# Designing a minibinder for a Rotaria homeobox protein

The target is a homeobox domain-containing protein from Rotaria, and this sequence may be just one domain of it: MVHEDFIWQFFAERAAQFVQVEKNFTNEQIQYLRQYYTTNKCPGIDEIEEIANHLNINGIIYQINLLNWFCGALIAELAVEQRRYEAKITAA

The starting design is a helical minibinder of 92 residues: MSPEEAYVEAIKAILNAEILARISDDPDEFERAARDARRRIDDVARGALERADRNGDRDRSRRHKALIRLWHRQKMRAVDDAEAYFRRRMNQ

This is the structural model for those sequences.
Amino acid sequence: MVHEDFIWQFFAERAAQFVQVEKNFTNEQIQYLRQYYTTNKCPGIDEIEEIANHLNINGIIYQINLLNWFCGALIAELAVEQRRYEAKITAA
Amino acid sequence: MSPEEAYVEAIKAILNAEILARISDDPDEFERAARDARRRIDDVARGALERADRNGDRDRSRRHKALIRLWHRQKMRAVDDAEAYFRRRMNQ
């Protein structure tokens, strides 16, 4: 119970950070990133320049924003998986 | 293990360390998690730097290495922040 409260507070904080990361992108760019995520959830550091070129994004700061976007998306998915697991064990 | 899988495992290891910093009362447990996360971050960065060295374009290689080093610093800082938080909690 107490551990679950801290864990969900942690995931809530990460979701808030993800919202801030998404503010660096247009809605069209986010749509592309979401589609990309469905086929490759974890582009390697090597692949980030290719994605940036597709989005017409230049500069290392913006490429860090891309990495942060994919990290945030993964954390959001892990939070959903954690919720489904908890629902499964309490439904028994 | 593929570079993509190593990346995901590094992110999971960082999250585990961050969560344990908040909930663990066992310094050995936390220290093992922090060490594992740092090792995985180092492994991801080393592999990415090696692949950047095999790039035929010197300017692209230089840009990739700069991004890899920024990513590495960012993720190491996340573990360092988790450790600082853990130590403050243990001193209370």
């Amino acid at each position: 119970m107490v551990h679950e409260d801290f864990i969900w507070q942690f995931f809530a904080e990460r979701a808030a950070q993800f919202v801030q990361v998404e503010k660096n992108f247009t809605n069209e760019q986010i749509q592309y990133l979401r589609q990309y995520y469905t086929t490759n959830k974890c582009p390697g550091i090597d692949e980030i320049e290719e994605i940036a070129n597709h989005l017409n994004i230049n500069g290392i700061i913006y490429q860090i924003n891309l990495l942060n976007w994919f990290c945030g998306a993964l954390i959001a998915e892990l939070a959903v998986e954690q919720r489904r697991y908890e629902a499964k064990i309490t439904a028994a | 293990m593929s570079p993509e899988e190593a990346y995901v495992e590094a992110i999971k290891a960082i999250l585990n360390a961050e969560i344990l910093a908040r909930i663990s009362d066992d310094p050995d447990e936390f220290e093992r998690a922090a060490r594992d996360a740092r090792r995985r971050i180092d492994d991801v960065a080393r592999g990415a730097l090696e692949r950047a060295d095999r790039n035929g374009d010197r300017d692209r290689s230089r840009r990739h290495k700069a991004l890899i080093r920024l990513w590495h610093r960012q993720k190491m800082r996340a573990v360092d922040d988790a450790e600082a938080y853990f130590r403050r909690r243990m001193n209370q």

The site is largely helical and hydrophobic, and the binder meets it with two helices. Helix 1 runs from the target's loop residue C42, past C71, L74, I75 and L78, to H3, F6 and F10, which have the charged E13 and R14 beside them. Helix 3 covers the target's I45, I48, I60, Q63, I64 and L67, bordered by the acidic D46 and E49 and the polar N68.

Every structure and outcome here comes from a prediction model's assessment of the interface, and nothing is measured in a laboratory. Each trial alters the template, meaning the best design so far, and is compared with it. Changes always refer to binder residues.

1. What does E18Q+Y85E do to the starting design? Predicted affinity increases greatly. In helix 1, E18 lies against target F10 and forms a salt bridge with target R14; the neutral Q18 keeps the packing but gives up the bridge. Position 85, in helix 3, has no lasting contact either way. The binder's E4 also stops sitting near the like-charged target E47. Neither change can be credited alone, and both go into the template.

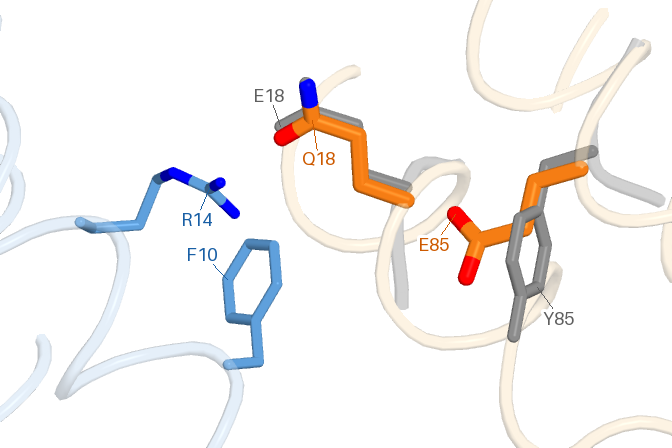
E18Q+Y85E with target F10 and R14, showing old side chains in gray, new ones in orange and target residues in blue. The close-ups each come from a single predicted structure, whose polar contacts are dashed; the text counts only contacts that most of the models share.

2. How does the template respond to I23V+K75F? The pair is expected to hurt. At the end of helix 1, the smaller V23 still meets target H3 and F6. In helix 3, F75 rests on target C71, which K75 only grazes, but the binder's I11 loses its hold on that cysteine. The new ring may simply trade one contact for another.

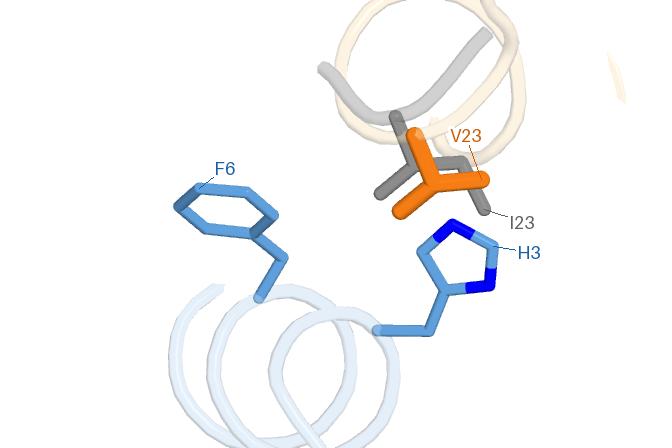
I23V beside target H3 and F6.

3. What about two arginines in helix 3, Q74R+K75R? This is expected to be a much weaker binder. Q74 hydrogen-bonds to target N68, whereas R74 lies against target I64. Position 75 skims target C71 as either residue. An added charge beside a hydrophobic side chain may be a poor fit.

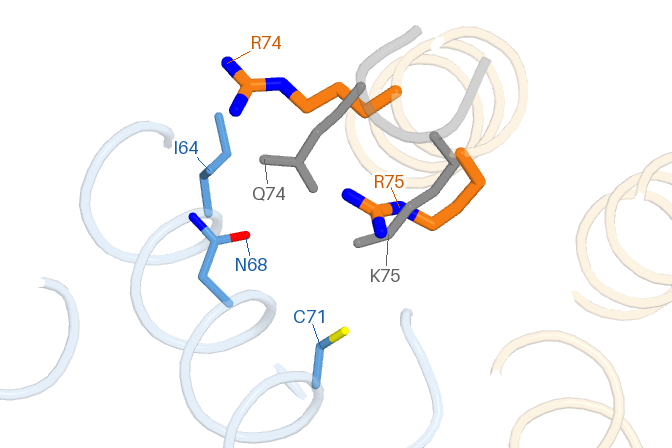
Q74R+K75R with target I64, N68 and C71.

4. Where does R60A+Q74V, also in helix 3, lead? Predicted affinity decreases sharply. R60 loses its light touch on target E49, and Q74 its hydrogen bond to target N68. Neither replacement makes a lasting contact, so these short, nonpolar side chains seem ill suited to the site's polar rim.

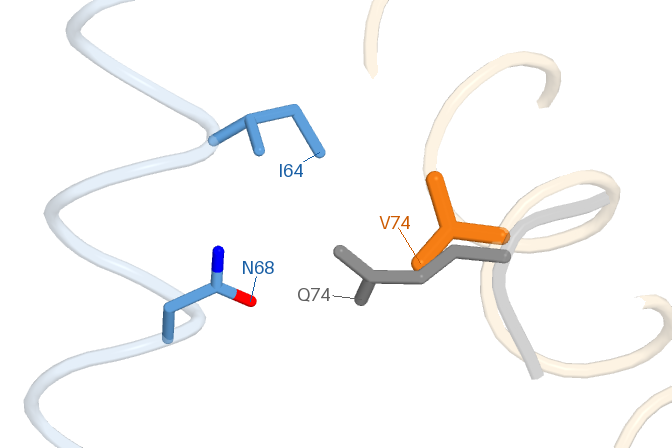
Q74V near target I64 and N68.

5. What comes of two phenylalanines, Y7F+L67F? The design is far inferior by the score, and the model cannot place it reliably on the target. In the template, Y7 rests on target C42, while the binder's L67 nestles among target I45, I60, Q63, I64 and L67. A rigid ring may not fit that enclosed spot, though Y7F could contribute too.

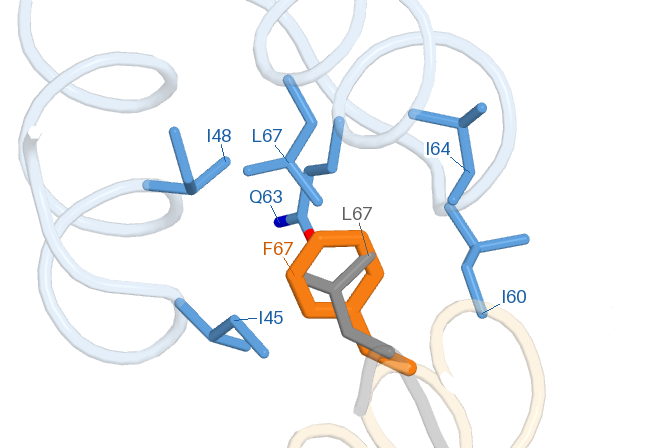
L67F among target I45, I48, I60, Q63, I64 and L67.

6. How does L15F+I23R fare in helix 1? Predicted affinity decreases. F15 keeps the leucine's contacts with target F10 and I75 and extends to L78, A79 and Q82. R23 leaves target H3 and F6 for target I7 and a salt bridge with target E86, while the binder's E4 again nears target E47. A wider set of contacts need not mean a better fit.

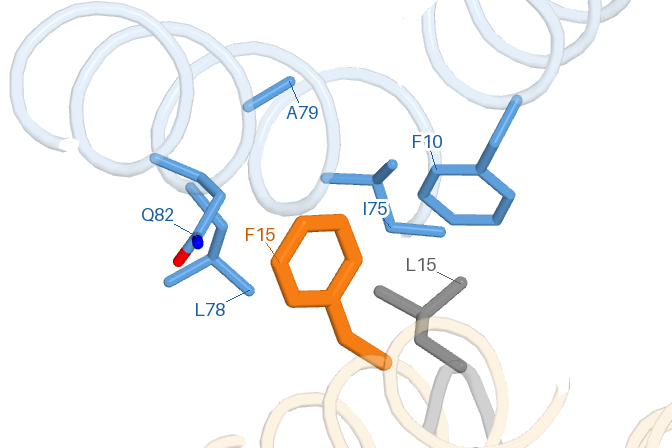
L15F with target F10, I75, L78, A79 and Q82.

7. What happens with Y7I+V8P, early in helix 1? Predicted affinity stays about the same, and the template is kept. Y7 packs against target C42, but I7 only brushes target P43. P8 now rests on target C42, where V8 grazes it and target L74. The binder's E4 leaves the cysteine and approaches target E47. Proline may be tolerated here because a helix's first turns depend less on backbone NH groups.

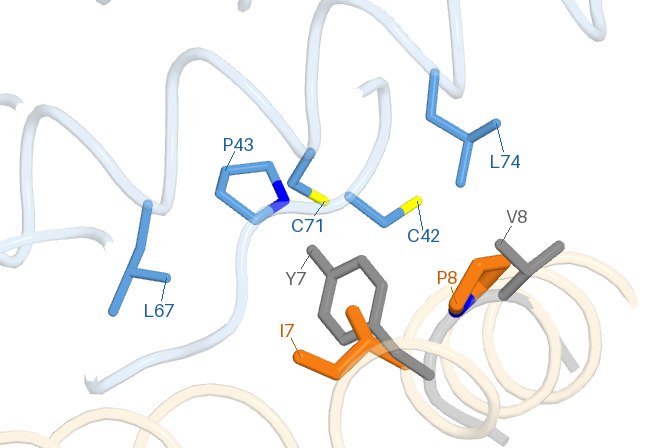
Y7I+V8P near target C42, P43, L67, C71 and L74.

8. What is the effect of A6R+S24T? The pair is expected to help. Neither position 6 in helix 1 nor position 24 in the following loop holds a steady contact with the target, before or after. The binder's Q74 even loses its hydrogen bond to target N68, so the contacts do not explain the gain. Both changes join the template.

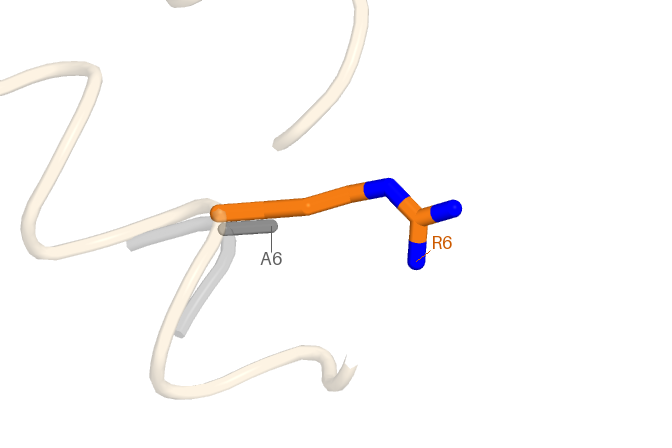
A6R, with no target residue near enough to be drawn.

9. How do the neighboring changes Q18A+I19T turn out? They are expected to hurt badly, and no dependable binding arrangement emerges. In the template, Q18 lies on target F10, and I19 fits against target I7, F10 and F11. Shortening one and making the other smaller and polar plausibly uncovers this aromatic patch.

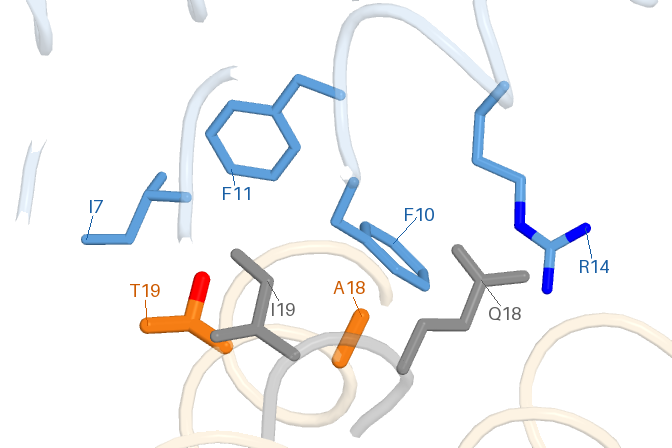
Q18A+I19T by target I7, F10, F11 and R14.

10. What follows from Y7F+Q18E, which returns position 18 to glutamate? Predicted affinity decreases steeply. F7 meets target C42 just as tyrosine does, E18 stays on target F10 and regains the salt bridge with target R14, and the binder's V8 picks up target L74. The contacts offer no explanation. Together with trial 1, this hints that glutamine is preferred at 18, but the lost tyrosine hydroxyl may also matter.

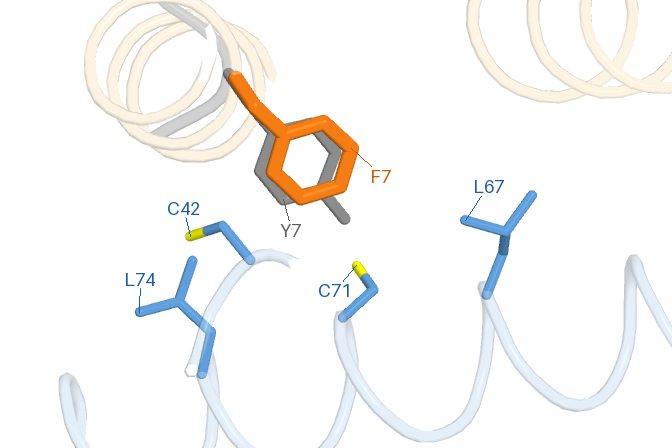
Y7F near target C42, L67, C71 and L74.

11. What does L67Q+L70H do in helix 3? A far weaker binder is expected, with no trustworthy placement on the target. The binder's L67 normally sits against target I45, Q63, I64 and L67, and its L70 against target I60 and I64. Burying polar groups on this greasy surface would probably cost them their hydrogen bonds to water with little in return.

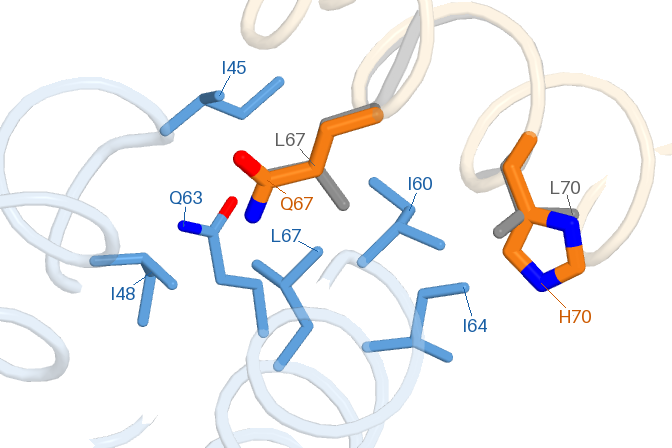
L67Q+L70H facing target I45, I48, I60, Q63, I64 and L67.

12. And K12P+R60N, one change in each contacting helix? Predicted affinity falls a long way, and the binder's position becomes uncertain. In the template, K12 lies along target L78, and R60 now forms a salt bridge with target E49. A mid-helix proline may distort helix 1, while asparagine lacks arginine's charge and reach.

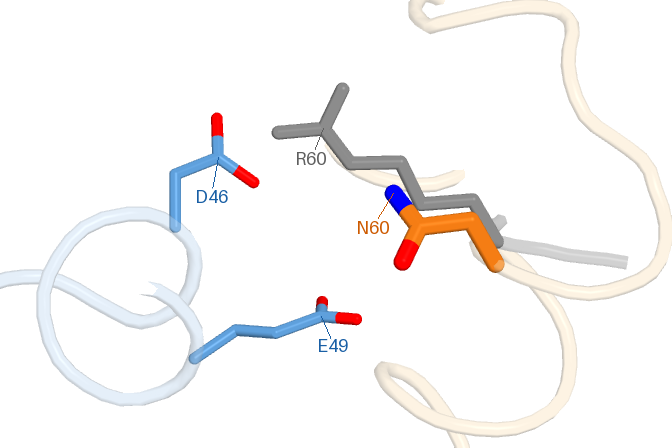
R60N near target D46 and E49.

13. What results from K12V+Q18S in helix 1? By the score, it is greatly inferior. V12 loses the lysine's contact with target L78, although S18 still touches target F10. Elsewhere, the binder's V8 gains packing with target C42, its R51 a salt bridge with target D46, and its Q74 a hydrogen bond with target N68. These do not compensate, perhaps because side-chain length matters at 12, 18 or both.

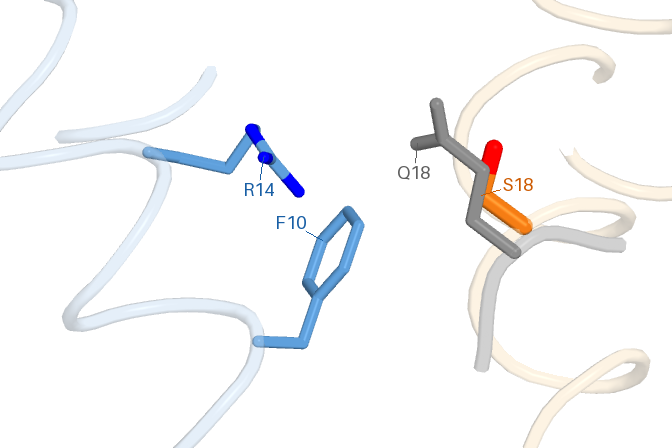
Q18S beside target F10 and R14.

14. How does I23T+R63Y compare with the template? It is expected to bind much more weakly. T23 keeps target F6 but loses target H3. In helix 3, Y63 trades the arginine's salt bridge to target E49 for packing on target I60 and Q63, plus a hydrogen bond to the latter. The binder's Q74 regains target N68. The lost charge pair or thinner packing at 23 could be responsible.

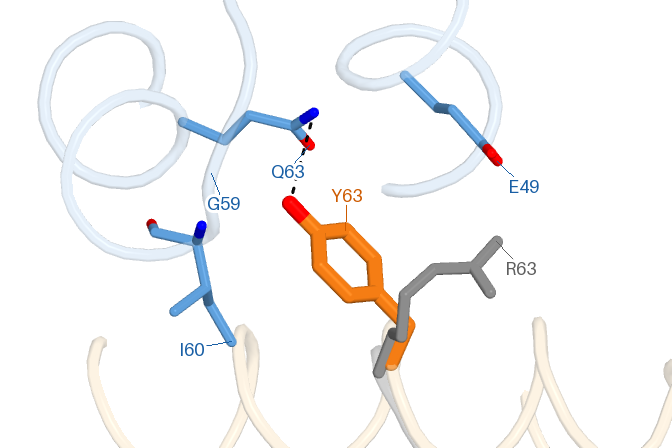
R63Y with target E49, G59, I60 and Q63.

15. What is the outcome of R22K+A66D? Predicted affinity decreases. In helix 1, R22 covers target F10 and pairs with target E13, despite the nearby positive charge of target R14. K22 keeps only the packing. In helix 3, D66 loses alanine's faint contact with target I60. The binder's Q18 and Q74 gain hydrogen bonds to target R14 and N68, respectively. Positive charge alone may not replace arginine's broad, flat tip.

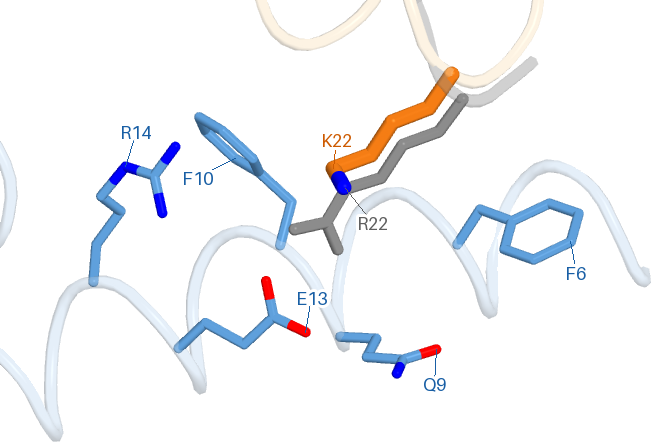
R22K near target F6, Q9, F10, E13 and R14.

16. What about E4Y+L67K? This pair is expected to hurt severely, and the model finds no convincing way to seat the binder. The template's E4 rests on target C42, and its L67 fills the space between target I45, Q63, I64 and L67. Burying a lysine's charge there is the likelier problem, though the two changes are not tested apart.

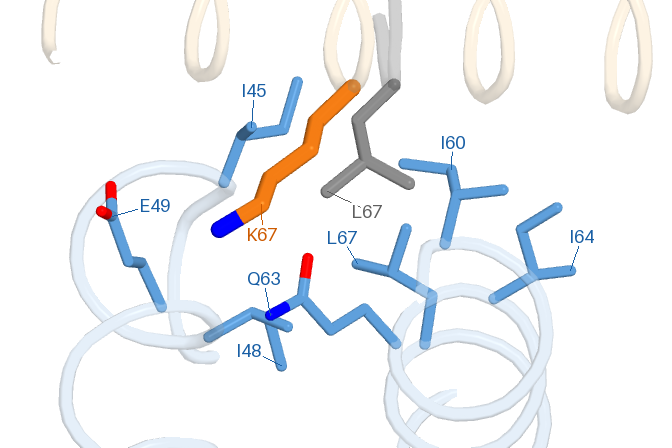
L67K among target I45, I48, E49, I60, Q63, I64 and L67.

17. How does helix 3 take L67S+L70W? Predicted affinity drops heavily, again without a reliable model of the complex. Serine would leave a polar gap where leucine meets target I45, I64 and L67, and tryptophan may crowd target I60 and I64. Larger, smaller, polar and charged replacements at 67 all accompany large losses, suggesting that both leucine's shape and its hydrophobicity matter.

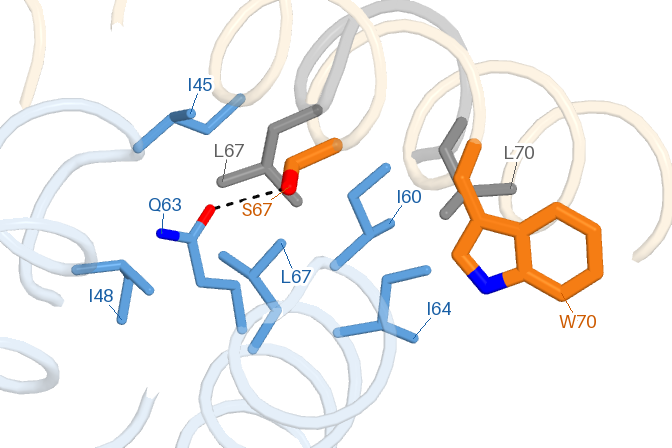
L67S+L70W opposite target I45, I48, I60, Q63, I64 and L67.

18. What happens when Q18A+R63Y combines two earlier changes? The result is far inferior by the score, and its placement is unresolved. Alanine would offer target F10 less surface than glutamine, and tyrosine cannot form the salt bridge with target E49. Each change also appears in another large predicted loss, but neither is tried alone.

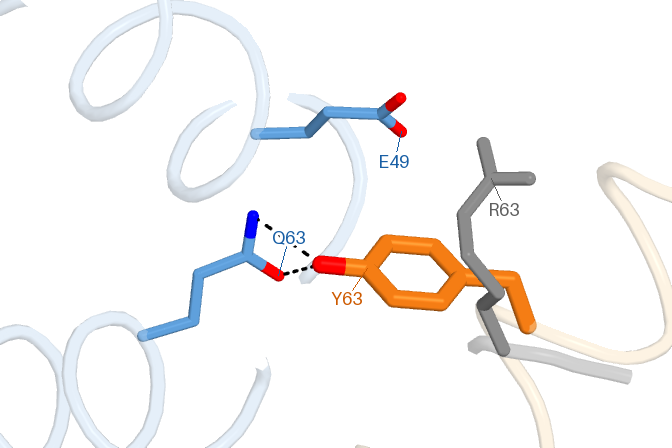
R63Y near target E49 and Q63.

19. What do two glutamates, R22E+A66E, bring? A weaker binder is expected. E22 loses the arginine's packing on target F10 and its salt bridge to target E13, touching target F6 instead. E66 lies against target I60, which alanine only skims. The binder's Q18, R51 and Q74 gain polar contacts with target R14, D46 and N68, respectively. As in trial 15, losing the F10 and E13 combination may matter, as may an acid at 66.

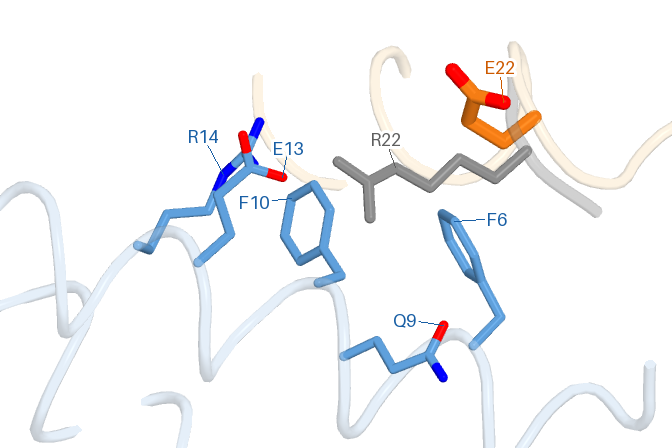
R22E near target F6, Q9, F10, E13 and R14.

The best design overall is the template from trial 8, carrying A6R+E18Q+S24T+Y85E. It has a confidently modelled interface and is predicted to bind far better than the starting design: MSPEERYVEAIKAILNAQILARITDDPDEFERAARDARRRIDDVARGALERADRNGDRDRSRRHKALIRLWHRQKMRAVDDAEAEFRRRMNQ

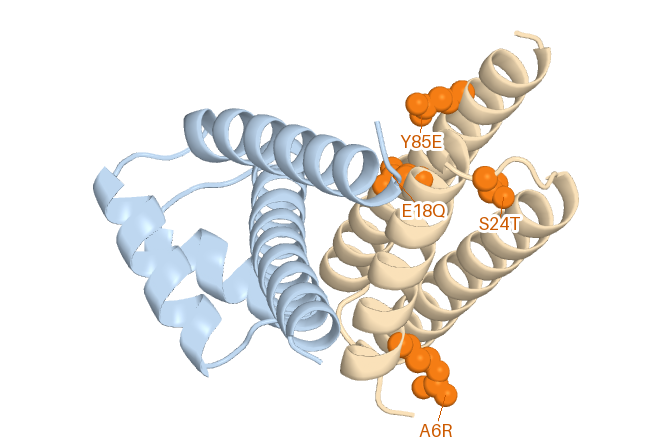
The final complex, with the target in pale blue, the binder in pale orange and side chains that differ from the start as orange spheres.

What, then, does this target want? Since all changes come in pairs, preferences at single positions are inferences. On helix 3, the predictions favor leucines at 67 and 70, supported by I68, to cover the hydrophobic patch around target I45, I60, I64 and L67. They also favor arginines at 60 and 63, which join H64 in engaging target E49.

On helix 1, they favor hydrophobic I11, L15, I19 and I23 along the surface from target C71 and I75 to F10 and F6, with the long K12 against target L78. Target F10 appears best served by a neutral glutamine at 18 and an arginine at 22 that also reaches target E13. The binder's E4 and Y7 cover target C42, though that end accepts some rearrangement. R6, T24 and E85 are worth keeping despite their lack of steady contacts.

The predictions argue against polar, charged or bulky replacements at 67 and 70, shorter side chains at 12, 18, 19 and 23, a proline in mid-helix, and replacing Q74 or the arginines at 22, 60 and 63. They give no reason to chase extra contacts for their own sake, since several designs that add a salt bridge or hydrogen bond are expected to bind more weakly.